Redesigning a minibinder against a sensory transduction regulator

The target was a sensory transduction regulator from Alphaproteobacteria, or possibly one domain of it.

Target sequence: MSFADHHCIRPSPSLTGMNALRGNPISVFERLSIAEGYDLERISENEIEISISGLWRDHMISLIWNASSEKIQCFLMFDSKTPGGRTDDICRLMSLINENLDAGHFDYSSQFKTLIYRNSLSLRGGAKLKTEQAMDLIASALDAAERGYPACQYVVWAGKSPEDALSSALMDLAGFP

Starting binder: DEEREELLREIDREFNRAVMSFYIRLRFLRENNDDDDDDSDEEMEELEEEYKEAVEEYNRMQAALARQ

Folding the sequences together gives this model.
């Protein structure tokens, strides 16, 4: 049993006035993005958007600091929409992709008719974000997108079954030098 | 030409950012929503109207570039 989070812990205060004083981890992503040469746009104190080239397309990753929960949240949304009639296949594909992800997962949004990758990291307990952890969040999102995006295209445009689509997408990645 | 294609890409990028922002805020409201909370319903309506306006602006910009 770990009591690190329960060592005579003061309740977390209301974060409205404390956020600016506690160090905001979005600056770690900003410095990392500059160092790696990623295109970035700082949206607000608590949000950064990073664009990174993949095999098939540029991927846009949103990183958000939620001060009240003390969590970094990572989002990536595919820009292709699922045609009517293919939703069941996309959802089955999502399940297959998620089964093989090490970190994070895809959700299907019926409102936007596409897959959205989500991951998070808790900084509760006075934790500070290390550069390596920030790199891992970005890398996990890219890995998921590079597997998922072409598989979605195979289902939507090539009419492949979810199983065949994922197999084809993974073979494409394996053949890339 | 290249300038038109670059503008279209920028319009798409800005719209995708707005969609992601809307998605994130919508999830936050739903995760903290009591189904009987009238203030939450008003926040949802305001958010949905914001999204509708963003979609309309996107469509206007796409149509404007298509006419060129």
């Amino acid at each position: 049993m770990s009591f690190a989070d329960h060592h005579c812990i003061r309740p977390s205060p209301s974060l409205t006035g404390m956020n600016a004083l506690r160090g905001n981890p979005i600056s770690v992503f900003e410095r990392l993005s500059i160092a790696e040469g990623y295109d970035l746009e700082r949206i607000s104190e608590n949000e950064i958007e990073i664009s990174i080239s993949g095999l098939w397309r540029d991927h846009m990753i949103s990183l958000i600091w939620n001060a009240s929960s003390e969590k970094i949240q990572c989002f990536l949304m595919f820009d292709s929409k699922t045609p009517g009639g293919r939703t069941d296949d996309i959802c089955r594909l999502m399940s297959l992709i998620n089964e093989n992800l090490d970190a994070g997962h895809f959700d299907y949004s019926s409102q936007f008719k596409t897959l959205i990758y989500r991951n998070s990291l808790s900084l509760r307990g006075g934790a500070k974000l290390k550069t390596e952890q920030a790199m891992d969040l970005i890398a996990s999102a890219l890995d998921a997108a590079e597997r998922g995006y072409p598989a979605c295209q195979y289902v939507v445009w090539a009419g492949k079954s979810p199983e065949d689509a994922l197999s084809s997408a993974l073979m494409d990645l394996a053949g890339f030098p | 030409d290249e300038e038109r294609e670059e503008l279209l890409r920028e319009i798409d990028r800005e719209f995708n950012r707005a969609v992601m922002s809307f998605y994130i805020r919508l999830r936050f409201l739903r995760e903290n929503n009591d189904d009987d909370d009238d203030d939450s319903d008003e926040e949802m309506e305001e958010l949905e109207e914001e999204y509708k306006e963003a979609v309309e602006e996107y469509n206007r910009m796409q149509a404007a570039l298509a006419r060129q």

All structures and effects described here were computed, and none was measured by experiment.

The first trial was M20Q/V55T. Met20, on the binder's first helix, lay against the target's Phe75, Leu76 and Met77, while Val55, on the second helix, had no lasting contact. Owing to these mutations, the predicted complex strengthened, and the variant became the incumbent. Gln20 hydrogen-bonded to the target's Ser62 and to the backbone of Met60, Phe75 and Met77, and binder Arg17 gained contact with Met60. Thr55 stayed off the interface. An amide suits exposed backbone groups, so glutamine was the likelier contributor, though it was not tested alone.

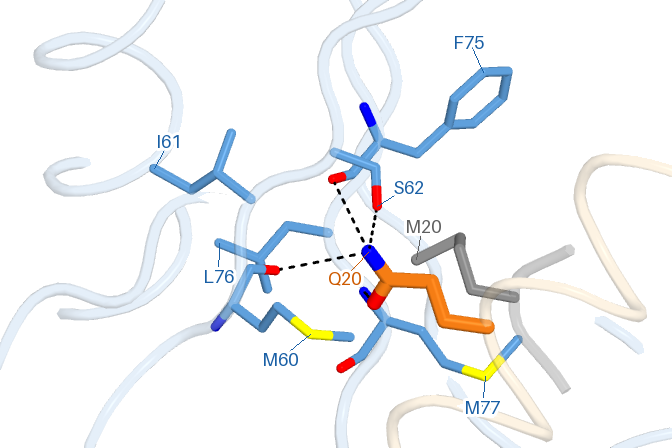
M20Q near target Met60, Ser62, Phe75 and Met77, with the old side chain in gray, the new one in orange and target residues in blue. Only one of the repeated predictions is pictured each time, with dashes for its possible hydrogen bonds; a bond that most other predictions lack is treated as absent in the text.

Next came R27A. In the incumbent, Arg27 of the first helix rested on the target's Phe75 and Arg118, putting two positive charges close together. After the mutation, the binder was predicted to hold on about as tightly, and the incumbent stayed. Ala27 only grazed Arg118. Relief from repulsion may have offset the lost packing.

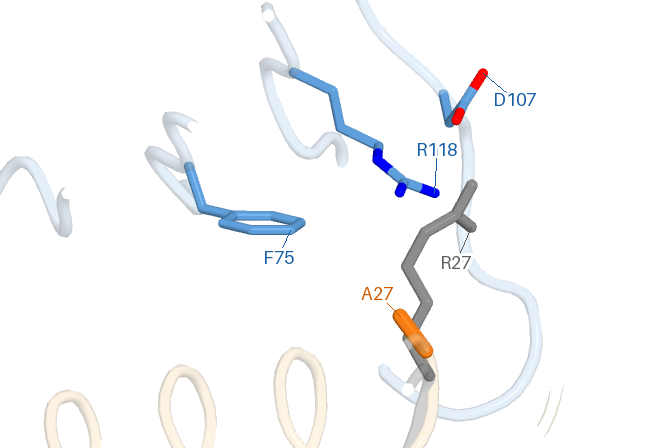
R27A beside target Phe75, Asp107 and Arg118.

F22L/Y23M changed two aromatic residues on the first helix. Phe22 touched the target's Phe112, and Tyr23 sat among Phe75, Met77, Phe112 and Ile116. With both mutations, the modelled complex was far less stable, and the pair was dropped. No reliable binding pose emerged. Losing the tyrosine ring from that hydrophobic patch was a plausible cause, but this trial could not separate the two changes.

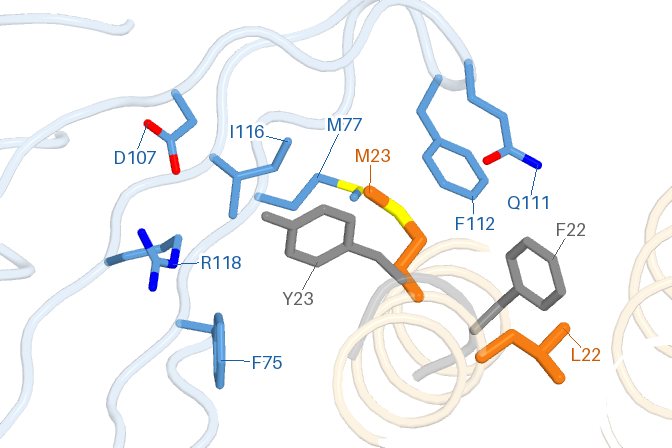
F22L/Y23M laid onto the earlier pose, near target Phe75, Met77, Phe112 and Ile116.

In R17F/F28I, Arg17 had formed salt bridges with the target's Glu41 and Glu49 and leaned on Met60, whereas Phe28 had just brushed Asn66. Against the incumbent, the pair lowered predicted affinity sharply and was discarded. The binder could not be placed with confidence. Phenylalanine cannot pair with glutamates, which made position 17 the main suspect.

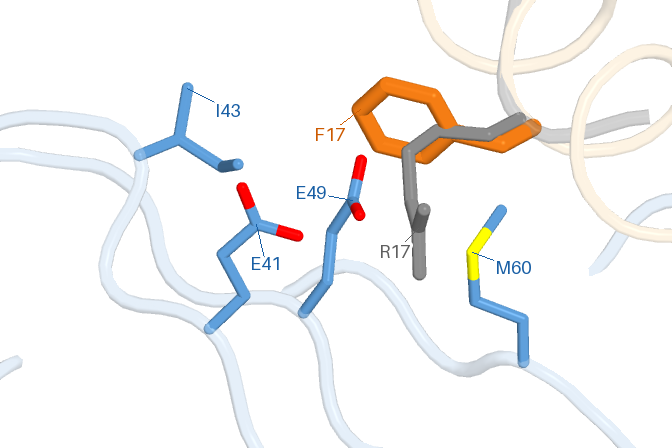
R17F laid onto the earlier pose, near target Glu41, Glu49 and Met60.

V19Y/Q20L replaced Val19, which touched the target's Met77 and Phe112, and the hydrogen-bonding Gln20. Predicted affinity fell steeply, so the incumbent remained. There was no dependable pose to inspect. Tyrosine may have crowded the interface, or branched leucine may have fitted poorly where glutamine had reached the target's backbone.

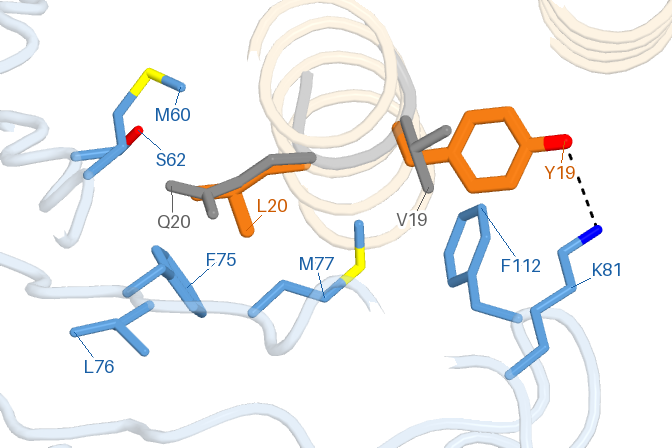
V19Y/Q20L near target Met60, Ser62, Met77 and Phe112.

N16R/F22D altered Asn16, which lay against the target's Asp79, and Phe22, the neighbor of its Phe112. With these mutations, the binder's modelled hold loosened greatly, and neither was kept. The pose was left uncertain. Aspartate is a poor partner for an aromatic ring, and arginine could have met repulsion from the target's nearby Arg57 despite the attraction of Asp79.

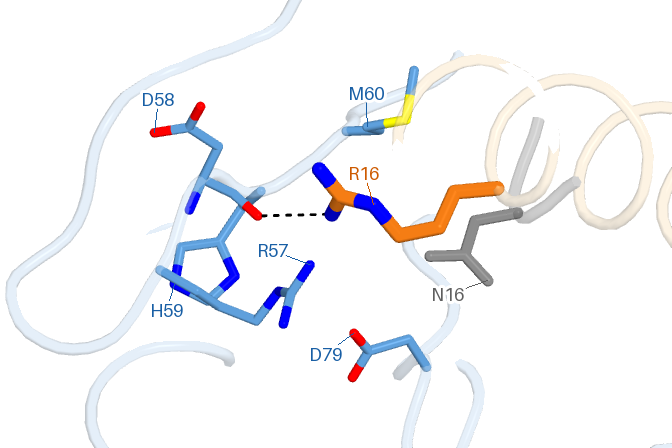
N16R near target Arg57, Met60 and Asp79.

Q20R/I24Y changed Gln20 along with Ile24, which sat a helical turn away against the target's Ile64 and Phe75. Owing to the pair, the computed complex weakened severely, and the incumbent stood. No trustworthy pose was found. Both replacements were bulkier, and either might have kept the helix from lying close to the target's strands.

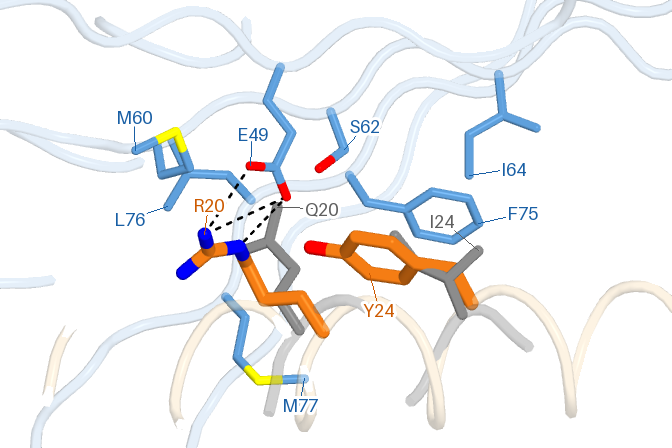
Q20R/I24Y near target Ser62, Ile64, Phe75 and Met77.

Q20S changed only the glutamine that bonded to the target's Ser62 and the surrounding backbone. Afterward, the binder was predicted to hold on much more loosely than the incumbent, and the mutation was rejected. It had no well-defined pose. Serine can form hydrogen bonds too, but it was probably too short to fill the site that methionine and glutamine had both reached.

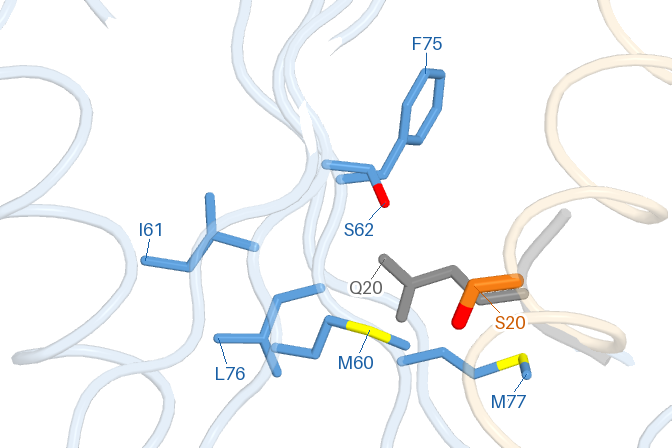
Q20S near target Met60, Ser62, Phe75 and Met77.

V19S swapped the valine touching the target's Met77 and Phe112 for a small polar residue. The complex was predicted to be more stable, and this became the incumbent. Ser19 kept only the Phe112 contact, the binder shifted, and its Arg30 gained a hydrogen bond to the target's Gln111. The smaller side chain may have let the helix settle into a better position.

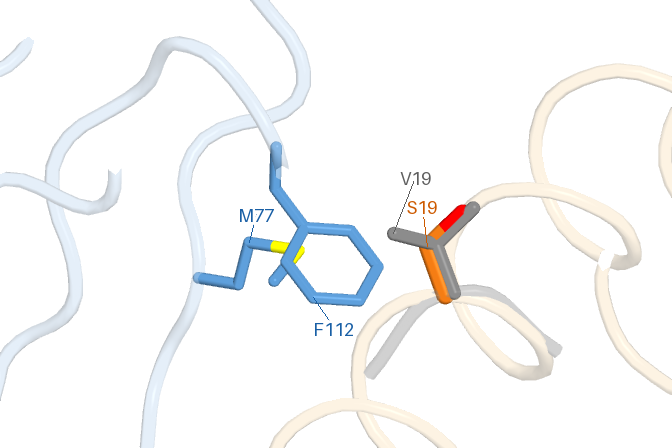
V19S beside target Met77 and Phe112.

R17Q took the charge from the binder residue paired with the target's Glu41 and Glu49. It lowered predicted affinity far below the incumbent's and was not kept. Gln17 made no lasting contact, and the pose moved. Binder Gln20, Leu26 and Arg27 lost their contacts with the target's Met60, Phe112 and Arg118, respectively. The salt bridges apparently helped position the whole helix.

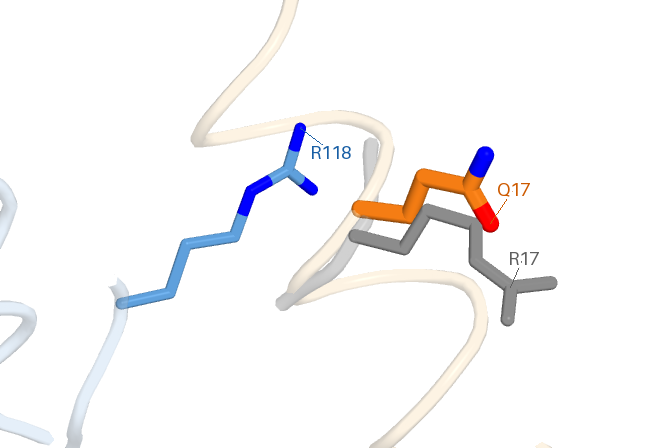
R17Q with the old binder laid onto the new pose, showing target Arg118.

F22L/E43M changed Phe22, still against the target's Phe112, and Glu43, a second-helix residue with no regular target contact. Predicted affinity increased, and both mutations were carried forward. Leu22 still met Phe112, Met43 stayed clear of the target, and binder Arg30 lost its bond to Gln111. These contacts did not explain the gain. Leucine was tolerated here, however, which pointed to Y23M as the likelier problem in F22L/Y23M.

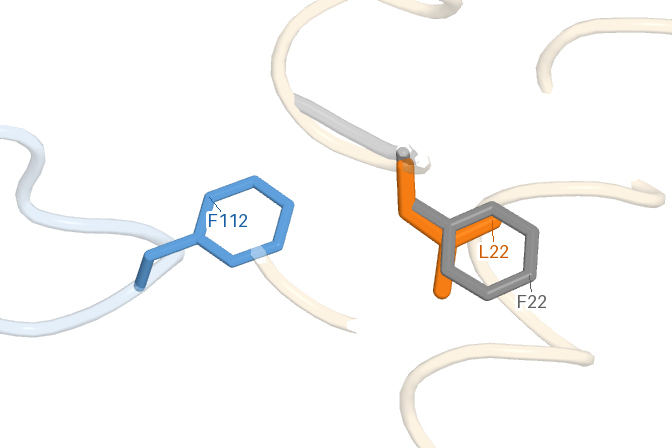
F22L beside target Phe112.

S19F/E57F put phenylalanine in place of Ser19, which touched the target's Phe112, and of Glu57, which lay away from the interface on the second helix. The binder's predicted hold loosened drastically, and the incumbent was retained. No convincing pose resulted. Together with V19Y/Q20L, this suggested that position 19 had little room for a ring, although both trials carried a second mutation.

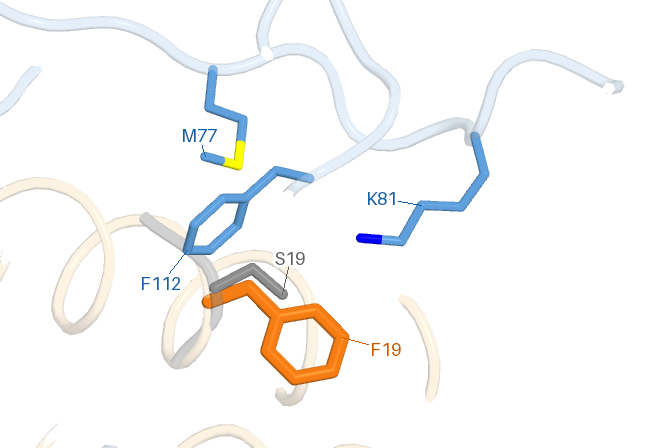
S19F near target Met77, Lys81 and Phe112.

N16L/L22V replaced Asn16, next to the target's Asp79, and Leu22, next to its Phe112. Owing to these changes, the modelled complex strengthened, giving a new incumbent. Leu16 reached Met77 as well as Asp79, Val22 kept Phe112, and binder Ser19 gained contact with Met77. Meanwhile, Gln20 lost its packing against Met60 and its bond to the Phe75 backbone. Better hydrophobic cover of Met77 may have outweighed those losses, though the credit belonged to the pair.

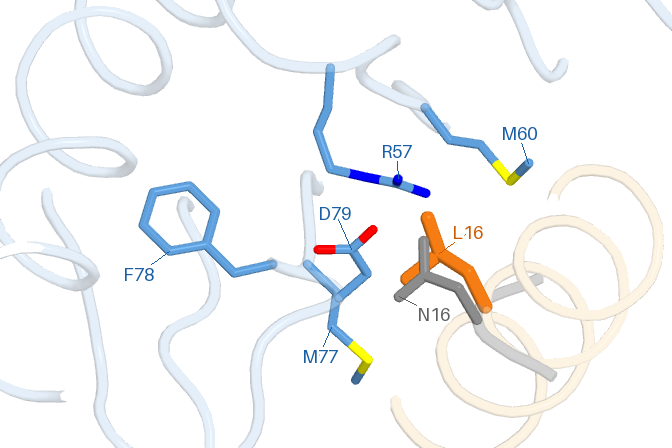
N16L near target Met60, Met77 and Asp79.

Q20M/E48N changed Gln20, still bonded to the target's Ser62 and the backbone of Met60 and Met77, and second-helix Glu48, which skimmed Gln111. The binder was predicted to hold on about as tightly as the incumbent, which stayed. Met20 nestled against Met60, Phe75, Leu76 and Met77, Asn48 hydrogen-bonded to Gln111, and binder Leu16 reached Met60. These gains seemed to balance the lost glutamine bonds, so position 20 may have needed length and shape more than polarity.

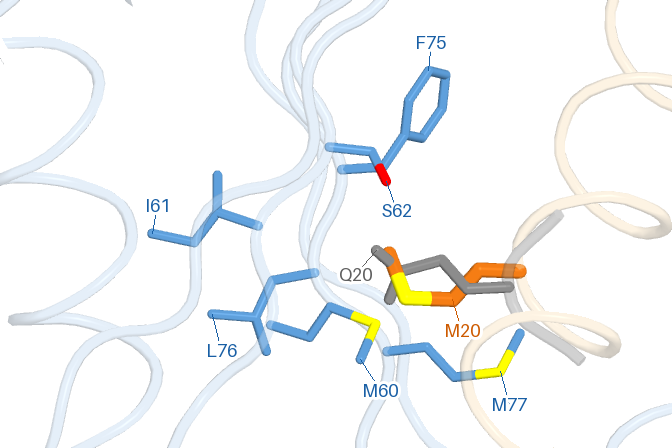
Q20M near target Met60, Phe75, Leu76 and Met77.

R17V put a short hydrophobic residue where arginine had bridged to the target's Glu41 and Glu49 and touched Met60. The computed complex was much less stable, and the mutation was dropped. Its pose could not be established. Like phenylalanine and glutamine, valine offered the glutamates no positive charge, the likeliest shared explanation.

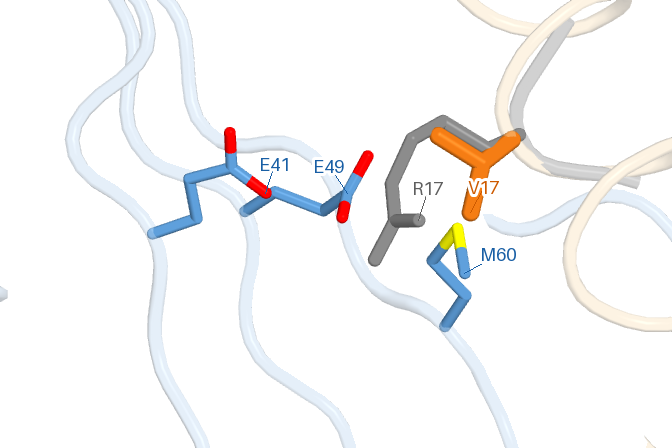
R17V laid onto the earlier pose, near target Glu41, Glu49 and Met60.

L16V/R27K shortened Leu16, which touched the target's Met77 and Asp79, and exchanged Arg27, which lay on Phe75 and Arg118. Relative to the incumbent, the pair lowered predicted affinity and was set aside. Val16 touched Asp79 but no longer Met77, while Lys27 kept arginine's contacts and its charge near Arg118. Since even alanine had been tolerated at position 27, the shorter reach at 16 was the more probable cause.

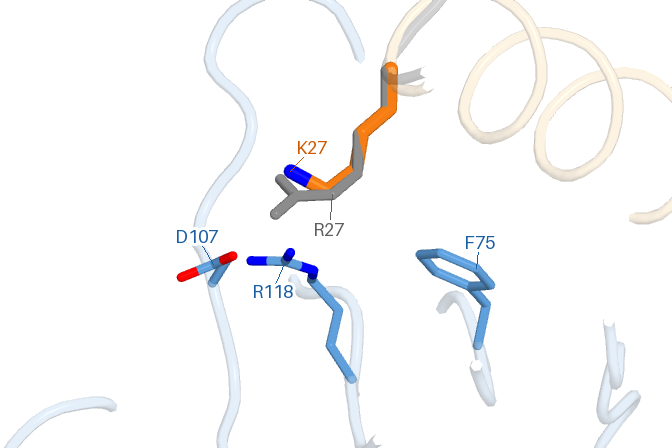
R27K beside target Phe75, Asp107 and Arg118.

The best design was therefore the incumbent produced by N16L/L22V. It differed from the start by N16L/V19S/M20Q/F22V/E43M/V55T and was predicted to bind far better, with a confidently modelled interface.

Final binder: DEEREELLREIDREFLRASQSVYIRLRFLRENNDDDDDDSDEMMEELEEEYKEATEEYNRMQAALARQ

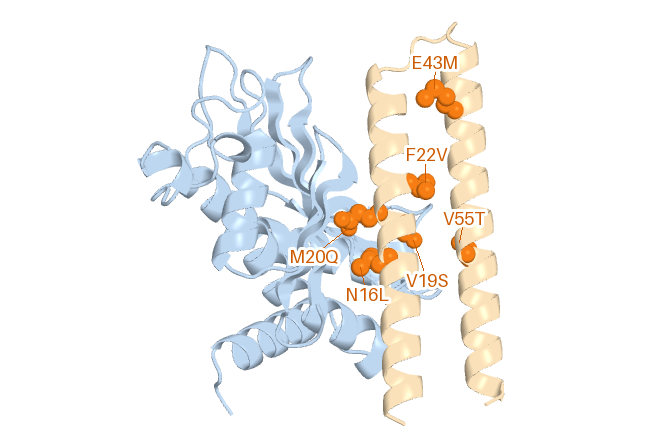
The final complex, with the target in pale blue, the binder in pale orange and side chains that differ from the start as orange spheres.

The predictions favored a binder that laid its first helix across the target's strands, with Arg17 paired to target Glu41 and Glu49. Position 20 suited a long, unbranched, neutral side chain, glutamine or methionine, reaching toward target Met60 and Met77. Binder Tyr23 and Ile24 covered the hydrophobic patch around target Phe75 and looked worth keeping, though each was changed only in a pair. Around target Met77 and Phe112, the favored binder residues were leucine at 16, a small serine at 19 and a modest hydrophobic residue at 22, supported by Leu26 and Tyr51. Position 27 was more forgiving.

The clearest things to avoid, by these predictions, were replacing Arg17 with an uncharged residue and shortening position 20 to serine. Paired mutations also cautioned, less firmly, against rings at 19, leucine or arginine at 20, aspartate at 22, methionine at 23, tyrosine at 24, and arginine or valine at 16.